Biochemist: The target is a type II toxin-antitoxin system PemK/MazF family toxin from Bacillota: MTGKAYVSTFQYYDIRSKKMSFKSRPVLVIGQADTSDYVVLPISRVTNKANLDNYYDVPIDPTDAPKMNLKQLSYVRTHKQTVVNAASLTKEIIDFRTEYEEIYLKILSKVEEFQSDLIKNAI

The starting nanobody, numbered sequentially along its chain, is: QVQLVESGGGLVQAGGSLTLSCVASGRTSRLNFMGWFRQAPGKEREFVAAIDLIVGDPNYADSVKGRFTISRDDAKNTVYLQMNSLKPEETAVYYCAALTGYIFSEEAKDYDYWGQGTQVTVSS

In silico complex, binder last:
């Protein structure tokens, strides 16, 4: 699973219905947290640009990664690592590490930098 | 390789209700979102609603939230649009559309398959 892009499900609270609900979005799997849990990075359009991080949001132009079938400019959010259960990884999109190795390594470099800053500031 | 067929359009009085249906056939397993756009005379095609076919999460244009409900019947490959409290300005051709991309979009250019359209006319 590591290095692959998946469609993952996520819970959110729907204020209108007053219930937990689900949405799906693409993620990049970058590691395993335990036997059934994976560390992922969300892939998003970041439609509210006030939420865009100019440093840690790694852009993916649809023309640079056509097999991702992204319709518009999207971002891998390297500062938004999330742990998901394997059951939430519902649909494999592509082996991103193999198909887009240069972009993949750039993404990992940003993750490493973010984690380094996180640790430095926690000391 | 995917066909979309709308039905349920017609004439309705302002404040009335109408249900649109869209049946998908062909290679539907690649579809990730299905929904509705509308085009009024002299205007561009605009987003109305779409549903995530993996989890059933609905998405609505602000102008229709609370009045329109999108739903699906997976066994029939059918998506429904329940339109309540209809306004005269909602007179338009309503198009079913399907998206093979993995991220939701409100932009018509991102949708891969389109139905023929069904006319909805809301009289004052």
């Amino acid at each position: 699973m590591t290095g692959k892009a998946y469609v993952s499900t996520f819970q959110y609270y729907d204020i209108r219905s007053k219930k937990m609900s689900f949405k799906s979005r693409p993620v990049l799997v970058i590691g395993q947290a335990d036997t059934s849990d994976y560390v992922v990075l969300p892939i998003s359009r970041v439609t509210n640009k006030a939420n865009l991080d100019n440093y840690y949001d790694v852009p993916i132009d649809p023309t640079d990664a056509p097999k991702m079938n992204l319709k518009q400019l999207s971002y891998v959010r390297t500062h938004k690592q999330t742990v998901v259960n394997a059951a939430s990884l519902t649909k494999e999109i592509i082996d991103f590490r193999t198909e887009y190795e240069e972009i993949y390594l750039k993404i990992l470099s940003k993750v490493e930098e973010f984690q380094s800053d996180l640790i430095k500031n926690a000391i | 390789q995917v066909q979309l067929v709308e039905s349920g359009g017609g004439l309705v009085q302002a404040g009335g209700s109408l249900t649109l249906s869209c049946v998908a056939s062909g290679r539907t397993s690649r579809l990730n979102f299905m929904g509705w756009f509308r085009q009024a005379p002299g205007k561009e095609r605009e987003f109305v609603a779409a549903i995530d076919l993996i989890v059933g999460d609905p998405n609505y244009a602000d102008s229709v939230k609370g009045r329109f409900t999108i739903s699906r019947d997976d066994a029939k490959n059918t998506v429904y649009l329940q339109m309540n409290s209809l306004k005269p300005e909602e007179t338009a051709v309503y198009y079913c559309a399907a998206l093979t991309g993995y991220i939701f979009s409100e932009e018509a250019k991102d949708y891969d398959y389109w139905g023929q359209g069904t006319q909805v006319t809301v009289s004052s």

Structural biologist: All the structures and binding outcomes here are computed predictions, and none comes from an assay.

Biochemist: Does the F104P variant bind the target more tightly than the starting design?

Structural biologist: Yes, it is predicted to bind more tightly, and it becomes the current lead. In CDR3, Phe104 makes a backbone hydrogen bond to the target's Arg45; proline instead rests against the target's Arg25. The binder's Ile103 gains contact with target Ser44, while its Tyr102 leaves target Met68. Proline's rigid ring may hold the loop in a favorable shape.

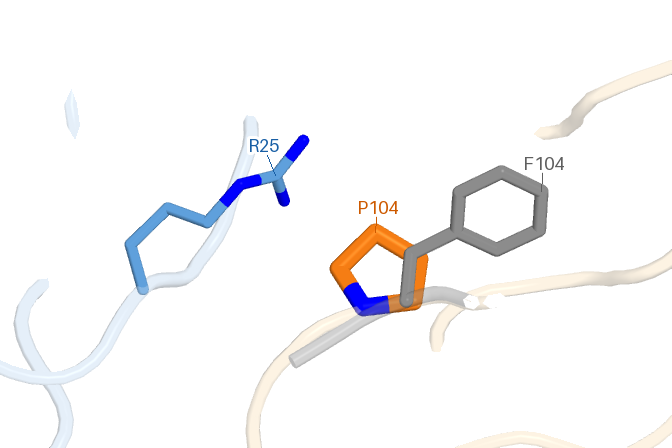
F104P beside the target's Arg25, with the old side chain gray, the new one orange and target residues blue. Each close-up shows one of several predicted models, with close polar atoms joined by dashes; the text follows the consensus of the predictions, so the two can differ.

Biochemist: Could I54R boost the binder's avidity?

Structural biologist: No, it likely reduces binding sharply. Ile54, in CDR2, lies against the target's Val7, whereas the arginine variant has no reliable modelled placement. A long, charged side chain probably suits that nonpolar contact poorly.

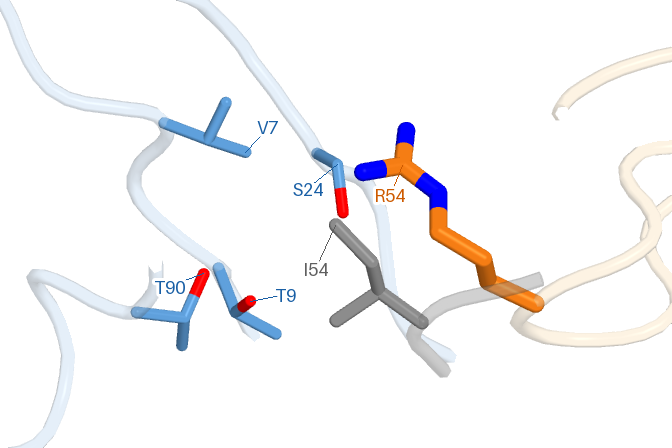
I54R with the target's Val7, Thr9, Ser24 and Thr90.

Biochemist: Would you expect T100Y to help the binder engage?

Structural biologist: No, I expect it to hinder engagement badly. Thr100 in CDR3 hydrogen-bonds to the target's Asn69 through both backbone and side chain. With tyrosine, no convincing complex emerges, perhaps because the ring cannot fit where the small hydroxyl group does.

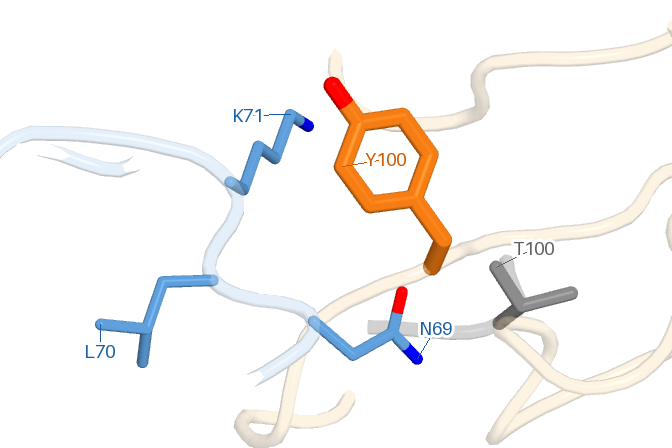
T100Y with the target's Asn69, Leu70 and Lys71.

Biochemist: After P104D, does it bind more or less avidly?

Structural biologist: Far less avidly, the prediction says. Aspartate trades proline's contact with target Arg25 for a backbone hydrogen bond and a salt bridge to target Arg45. The binder's Tyr102 regains Met68, but its Glu107 loses a hydrogen bond to target Gln72. The new charge pair may not repay the loss of a nonpolar ring, which both proline and phenylalanine supply.

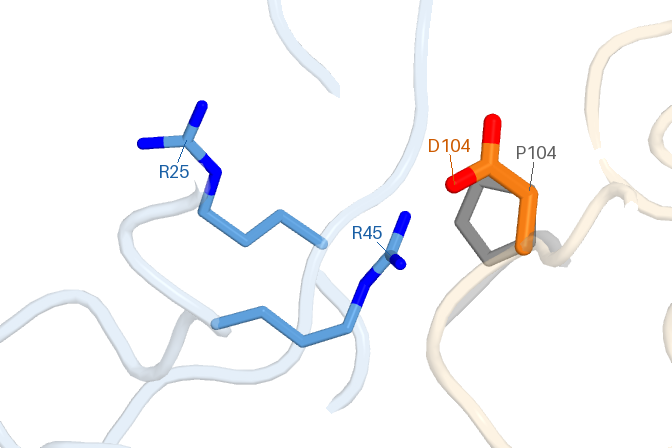
P104D with the target's Arg25 and Arg45.

Biochemist: Does R30W give tighter binding than the current lead?

Structural biologist: No, predicted binding is weaker. Neither arginine nor tryptophan at this CDR1 position touches the target consistently. Again the binder's Tyr102 picks up Met68 and its Glu107 loses the bond to Gln72, so the effect may be indirect.

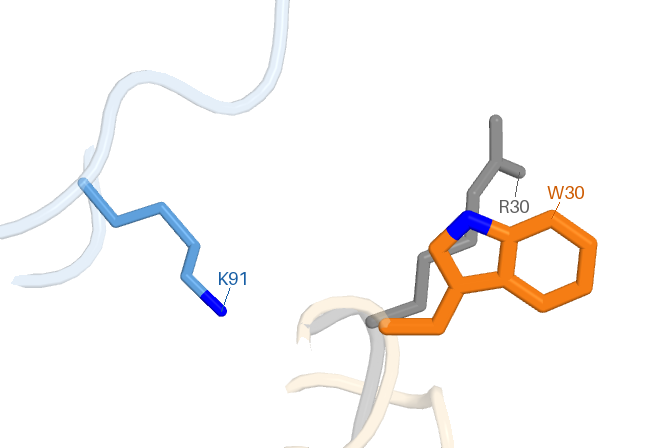
R30W with the target's Lys91.

Biochemist: Could G101M strengthen binding?

Structural biologist: No, it likely weakens it greatly. Gly101 in CDR3 only grazes the target's Asn69 and Lys71. Methionine presses against target Leu70 and Lys71, but the binder's Leu99 loses its own contact with that lysine. The added bulk seems to crowd the loop.

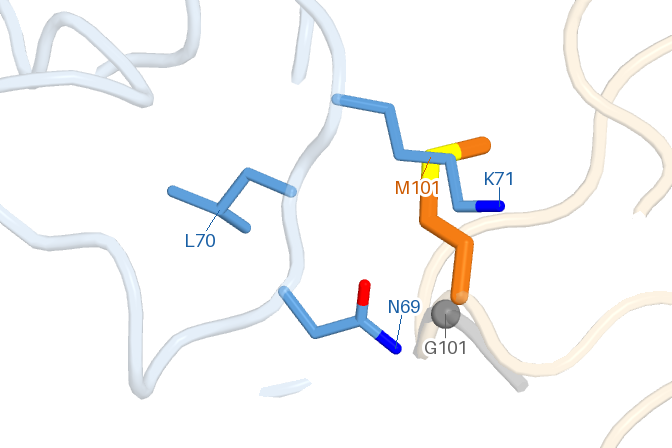
G101M with the target's Asn69, Leu70 and Lys71.

Biochemist: Should D110E help engagement?

Structural biologist: No, it is predicted to be a major hindrance. Asp110 in CDR3 sits against the target's Lys71 and Gln72 and hydrogen-bonds to the latter. Glutamate keeps the charge, yet the variant cannot be placed with confidence, suggesting that one extra carbon spoils the reach.

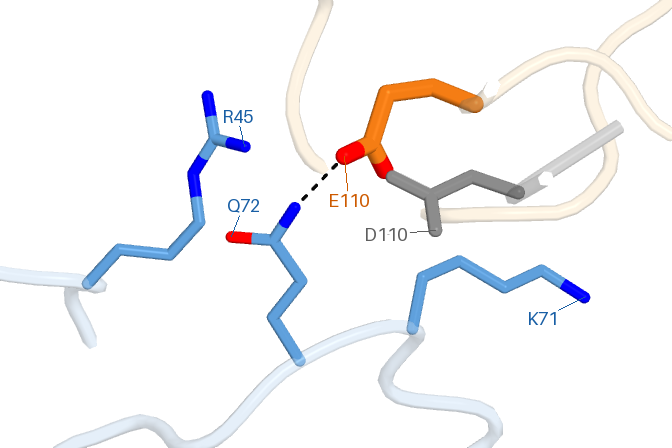
D110E with the target's Arg45, Lys71 and Gln72.

Biochemist: With D110N, is binding more or less avid?

Structural biologist: Much less avid, by prediction, and again without a dependable complex. Asparagine keeps aspartate's size but drops its charge beside the target's Lys71. Taken together, the two replacements imply that this position needs both the short length and the negative charge.

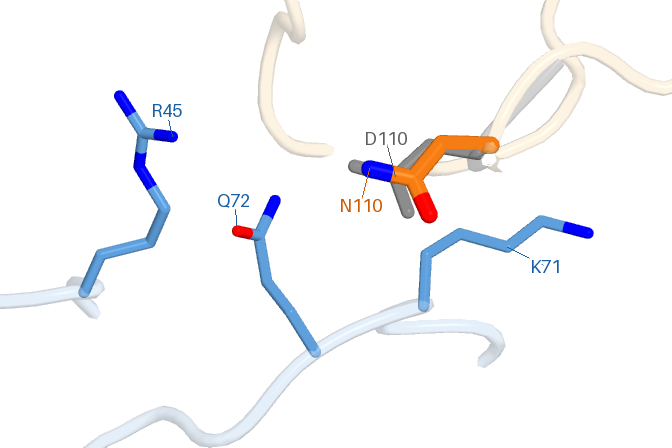
D110N with the target's Arg45, Lys71 and Gln72.

Biochemist: Does the L31I variant bind more tightly?

Structural biologist: Yes, modelled binding is tighter, so this becomes the current lead, with F104P retained. Neither leucine nor isoleucine at this CDR1 position keeps a steady hold on the target, so contacts don't explain the gain. Branching nearer the backbone might settle the loop.

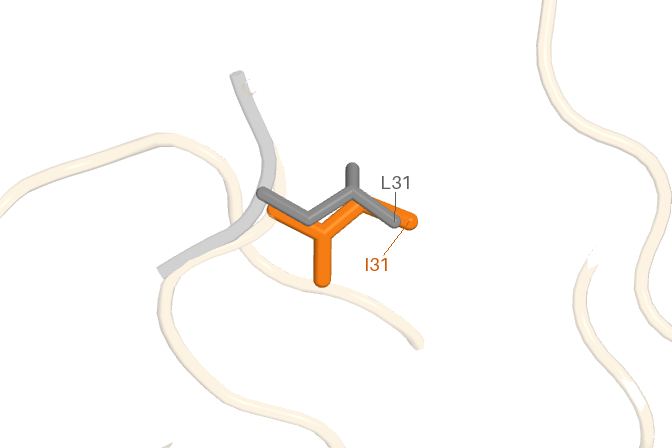
L31I, with no target residue close enough to be drawn.

Biochemist: Could E107D raise avidity?

Structural biologist: No, binding likely stays level, and the current lead keeps glutamate. Glu107 in CDR3 forms a salt bridge with the target's Arg45 and a hydrogen bond with its Gln72. The shorter aspartate keeps only the hydrogen bond, which suggests the bridge is dispensable here.

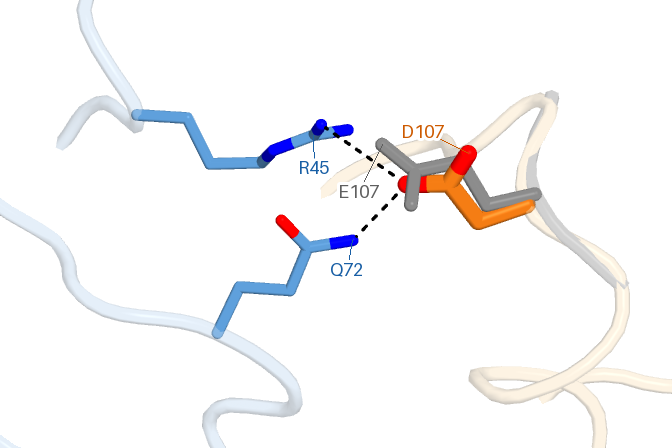
E107D with the target's Arg45 and Gln72.

Biochemist: Would you expect I54R to help now that the binder carries Ile31?

Structural biologist: No, I expect it to hinder engagement severely. Ile54 now nestles against the target's Val7 and Ser24, and arginine once more leaves the binder without a credible position. Seeing this in both backgrounds supports a preference for a compact, nonpolar side chain.

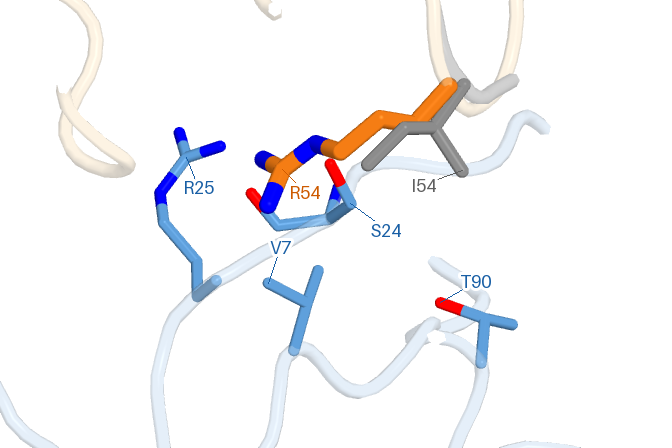
I54R, laid onto the earlier design's pose, with the target's Val7, Ser24, Arg25 and Thr90.

Biochemist: After I103Y, does it bind more or less avidly?

Structural biologist: Less avidly, according to the prediction. Ile103 in CDR3 contacts the target's Pro26, Ser44 and Arg45. Tyrosine swaps Ser44 for Arg25 and hydrogen-bonds to the backbone of target Ile43.

Elsewhere, the binder's Ile54, Asp57 and Thr100 gain contacts with target Thr90, Ser21 and Lys71 respectively, while its Asp57, Lys65 and Leu99 lose target Lys23, Arg16 and Lys71. Such scattered changes suggest that the larger ring shifts the whole binder.

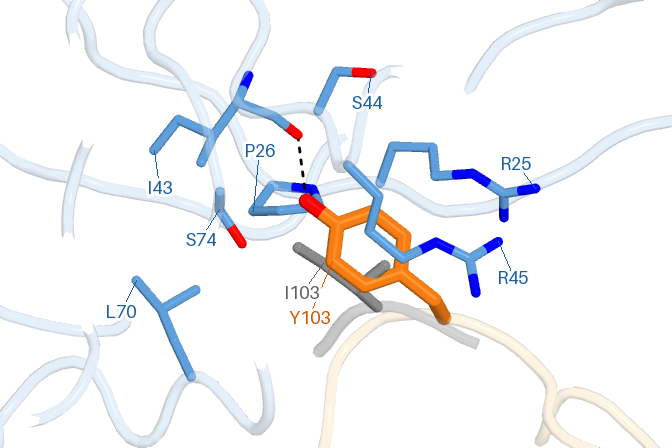
I103Y with the target's Arg25, Pro26, Ile43, Ser44, Arg45, Leu70 and Ser74.

Biochemist: Does D57N make for tighter binding than the current lead?

Structural biologist: No, computed binding is weaker. Asp57 in CDR2 hydrogen-bonds to the target's Tyr12 and lies against Tyr12, Phe22 and Lys23. Asparagine keeps that bond and the Phe22 contact and adds a bond to target Ser21, but loses the packing with Tyr12 and Lys23. The binder's Ile54 also leaves target Val7. Negative charge near Lys23 may be worth more than another hydrogen bond.

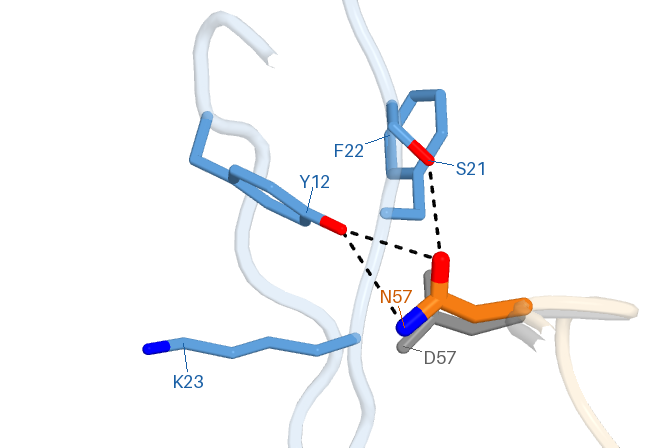
D57N with the target's Tyr12, Ser21, Phe22 and Lys23.

Biochemist: Could G101I boost avidity?

Structural biologist: No, it likely cuts binding steeply. Isoleucine packs against the target's Asn69 and Lys71, which glycine only brushes. In exchange, the binder loses Leu99's contact with Lys71, a Thr100 hydrogen bond to Asn69 and Glu107's salt bridge to Arg45. As with methionine, bulk appears to displace the neighbors.

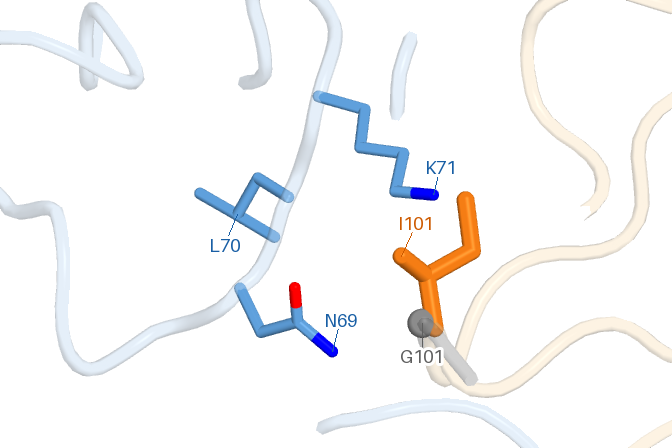
G101I with the target's Asn69, Leu70 and Lys71.

Biochemist: Would you expect G101L to aid engagement?

Structural biologist: No, I expect a large setback. In place of glycine's light touch on target Asn69 and Lys71, leucine yields no trustworthy complex. All three larger residues fare badly, so the loop probably needs glycine's small size or its backbone freedom.

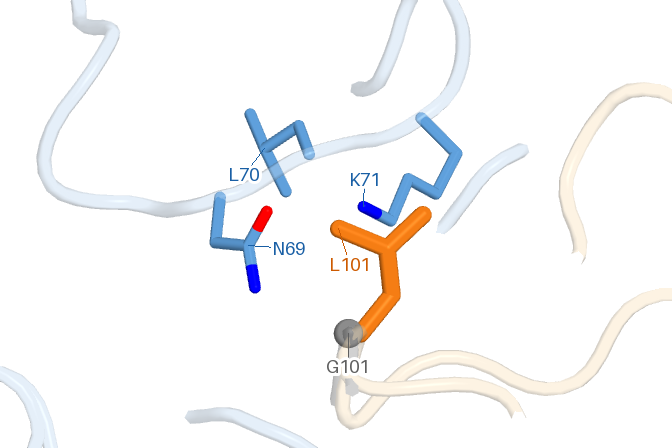
G101L, laid onto the earlier design's pose, with the target's Asn69, Leu70 and Lys71.

Biochemist: With L99I, does it bind more or less avidly?

Structural biologist: Far less avidly, the modelling indicates. Leu99 in CDR3 leans on the target's Lys71, while the isoleucine variant finds no well-defined placement. The two residues are isomers, so shape is the likely cause: moving the branch may upset that contact or the loop.

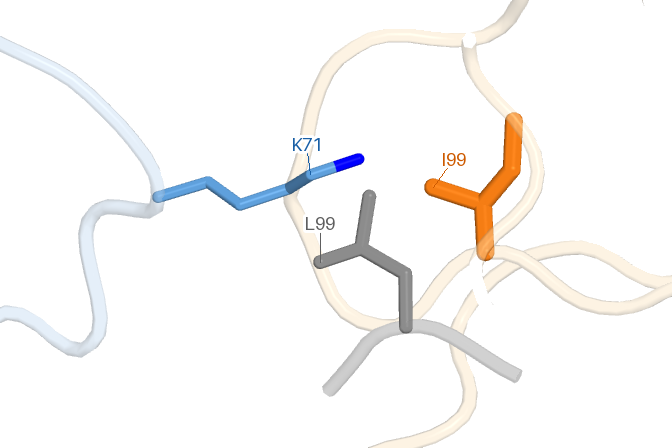
L99I with the target's Lys71.

Biochemist: Which design comes out best overall?

Structural biologist: The one carrying L31I/F104P. It is predicted to bind far better than the start, with a confidently modelled interface: QVQLVESGGGLVQAGGSLTLSCVASGRTSRINFMGWFRQAPGKEREFVAAIDLIVGDPNYADSVKGRFTISRDDAKNTVYLQMNSLKPEETAVYYCAALTGYIPSEEAKDYDYWGQGTQVTVSS

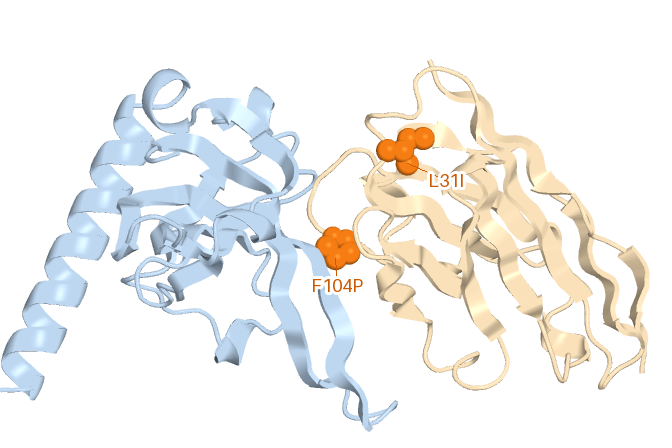
The whole final complex, with the target pale blue, the binder pale orange and the side chains that differ from the start as orange spheres.

Biochemist: What does this target want from a binder?

Structural biologist: The predictions favor a close-fitting CDR3: Leu99 against target Lys71, a small polar Thr100 bonding to Asn69, glycine at 101, aliphatic Ile103 against Pro26, Ser44 and Arg45, and proline at 104 beside Arg25. They favor a short acid at 110, next to the target's Lys71 and Gln72, while either acid serves at 107. In CDR2 they prefer nonpolar Ile54 on target Val7 and charged Asp57 by Tyr12 and Lys23. In CDR1, isoleucine is favored at 31 despite making no steady contact.

The binder's Asn32, Asp52, Val55, Tyr102 and Asp112 also support the modelled interface, meeting target Lys91, Ser24, Phe22, Pro26 and Lys71 respectively, though no round tests them.

The predictions argue against extra bulk at 100, 101 and 103, arginine at 54, aspartate at 104, tryptophan at 30 and neutralizing either Asp57 or Asp110. Even the conservative L99I and D110E are disfavored, and an added hydrogen bond or salt bridge seems a poor trade when it disturbs the existing fit.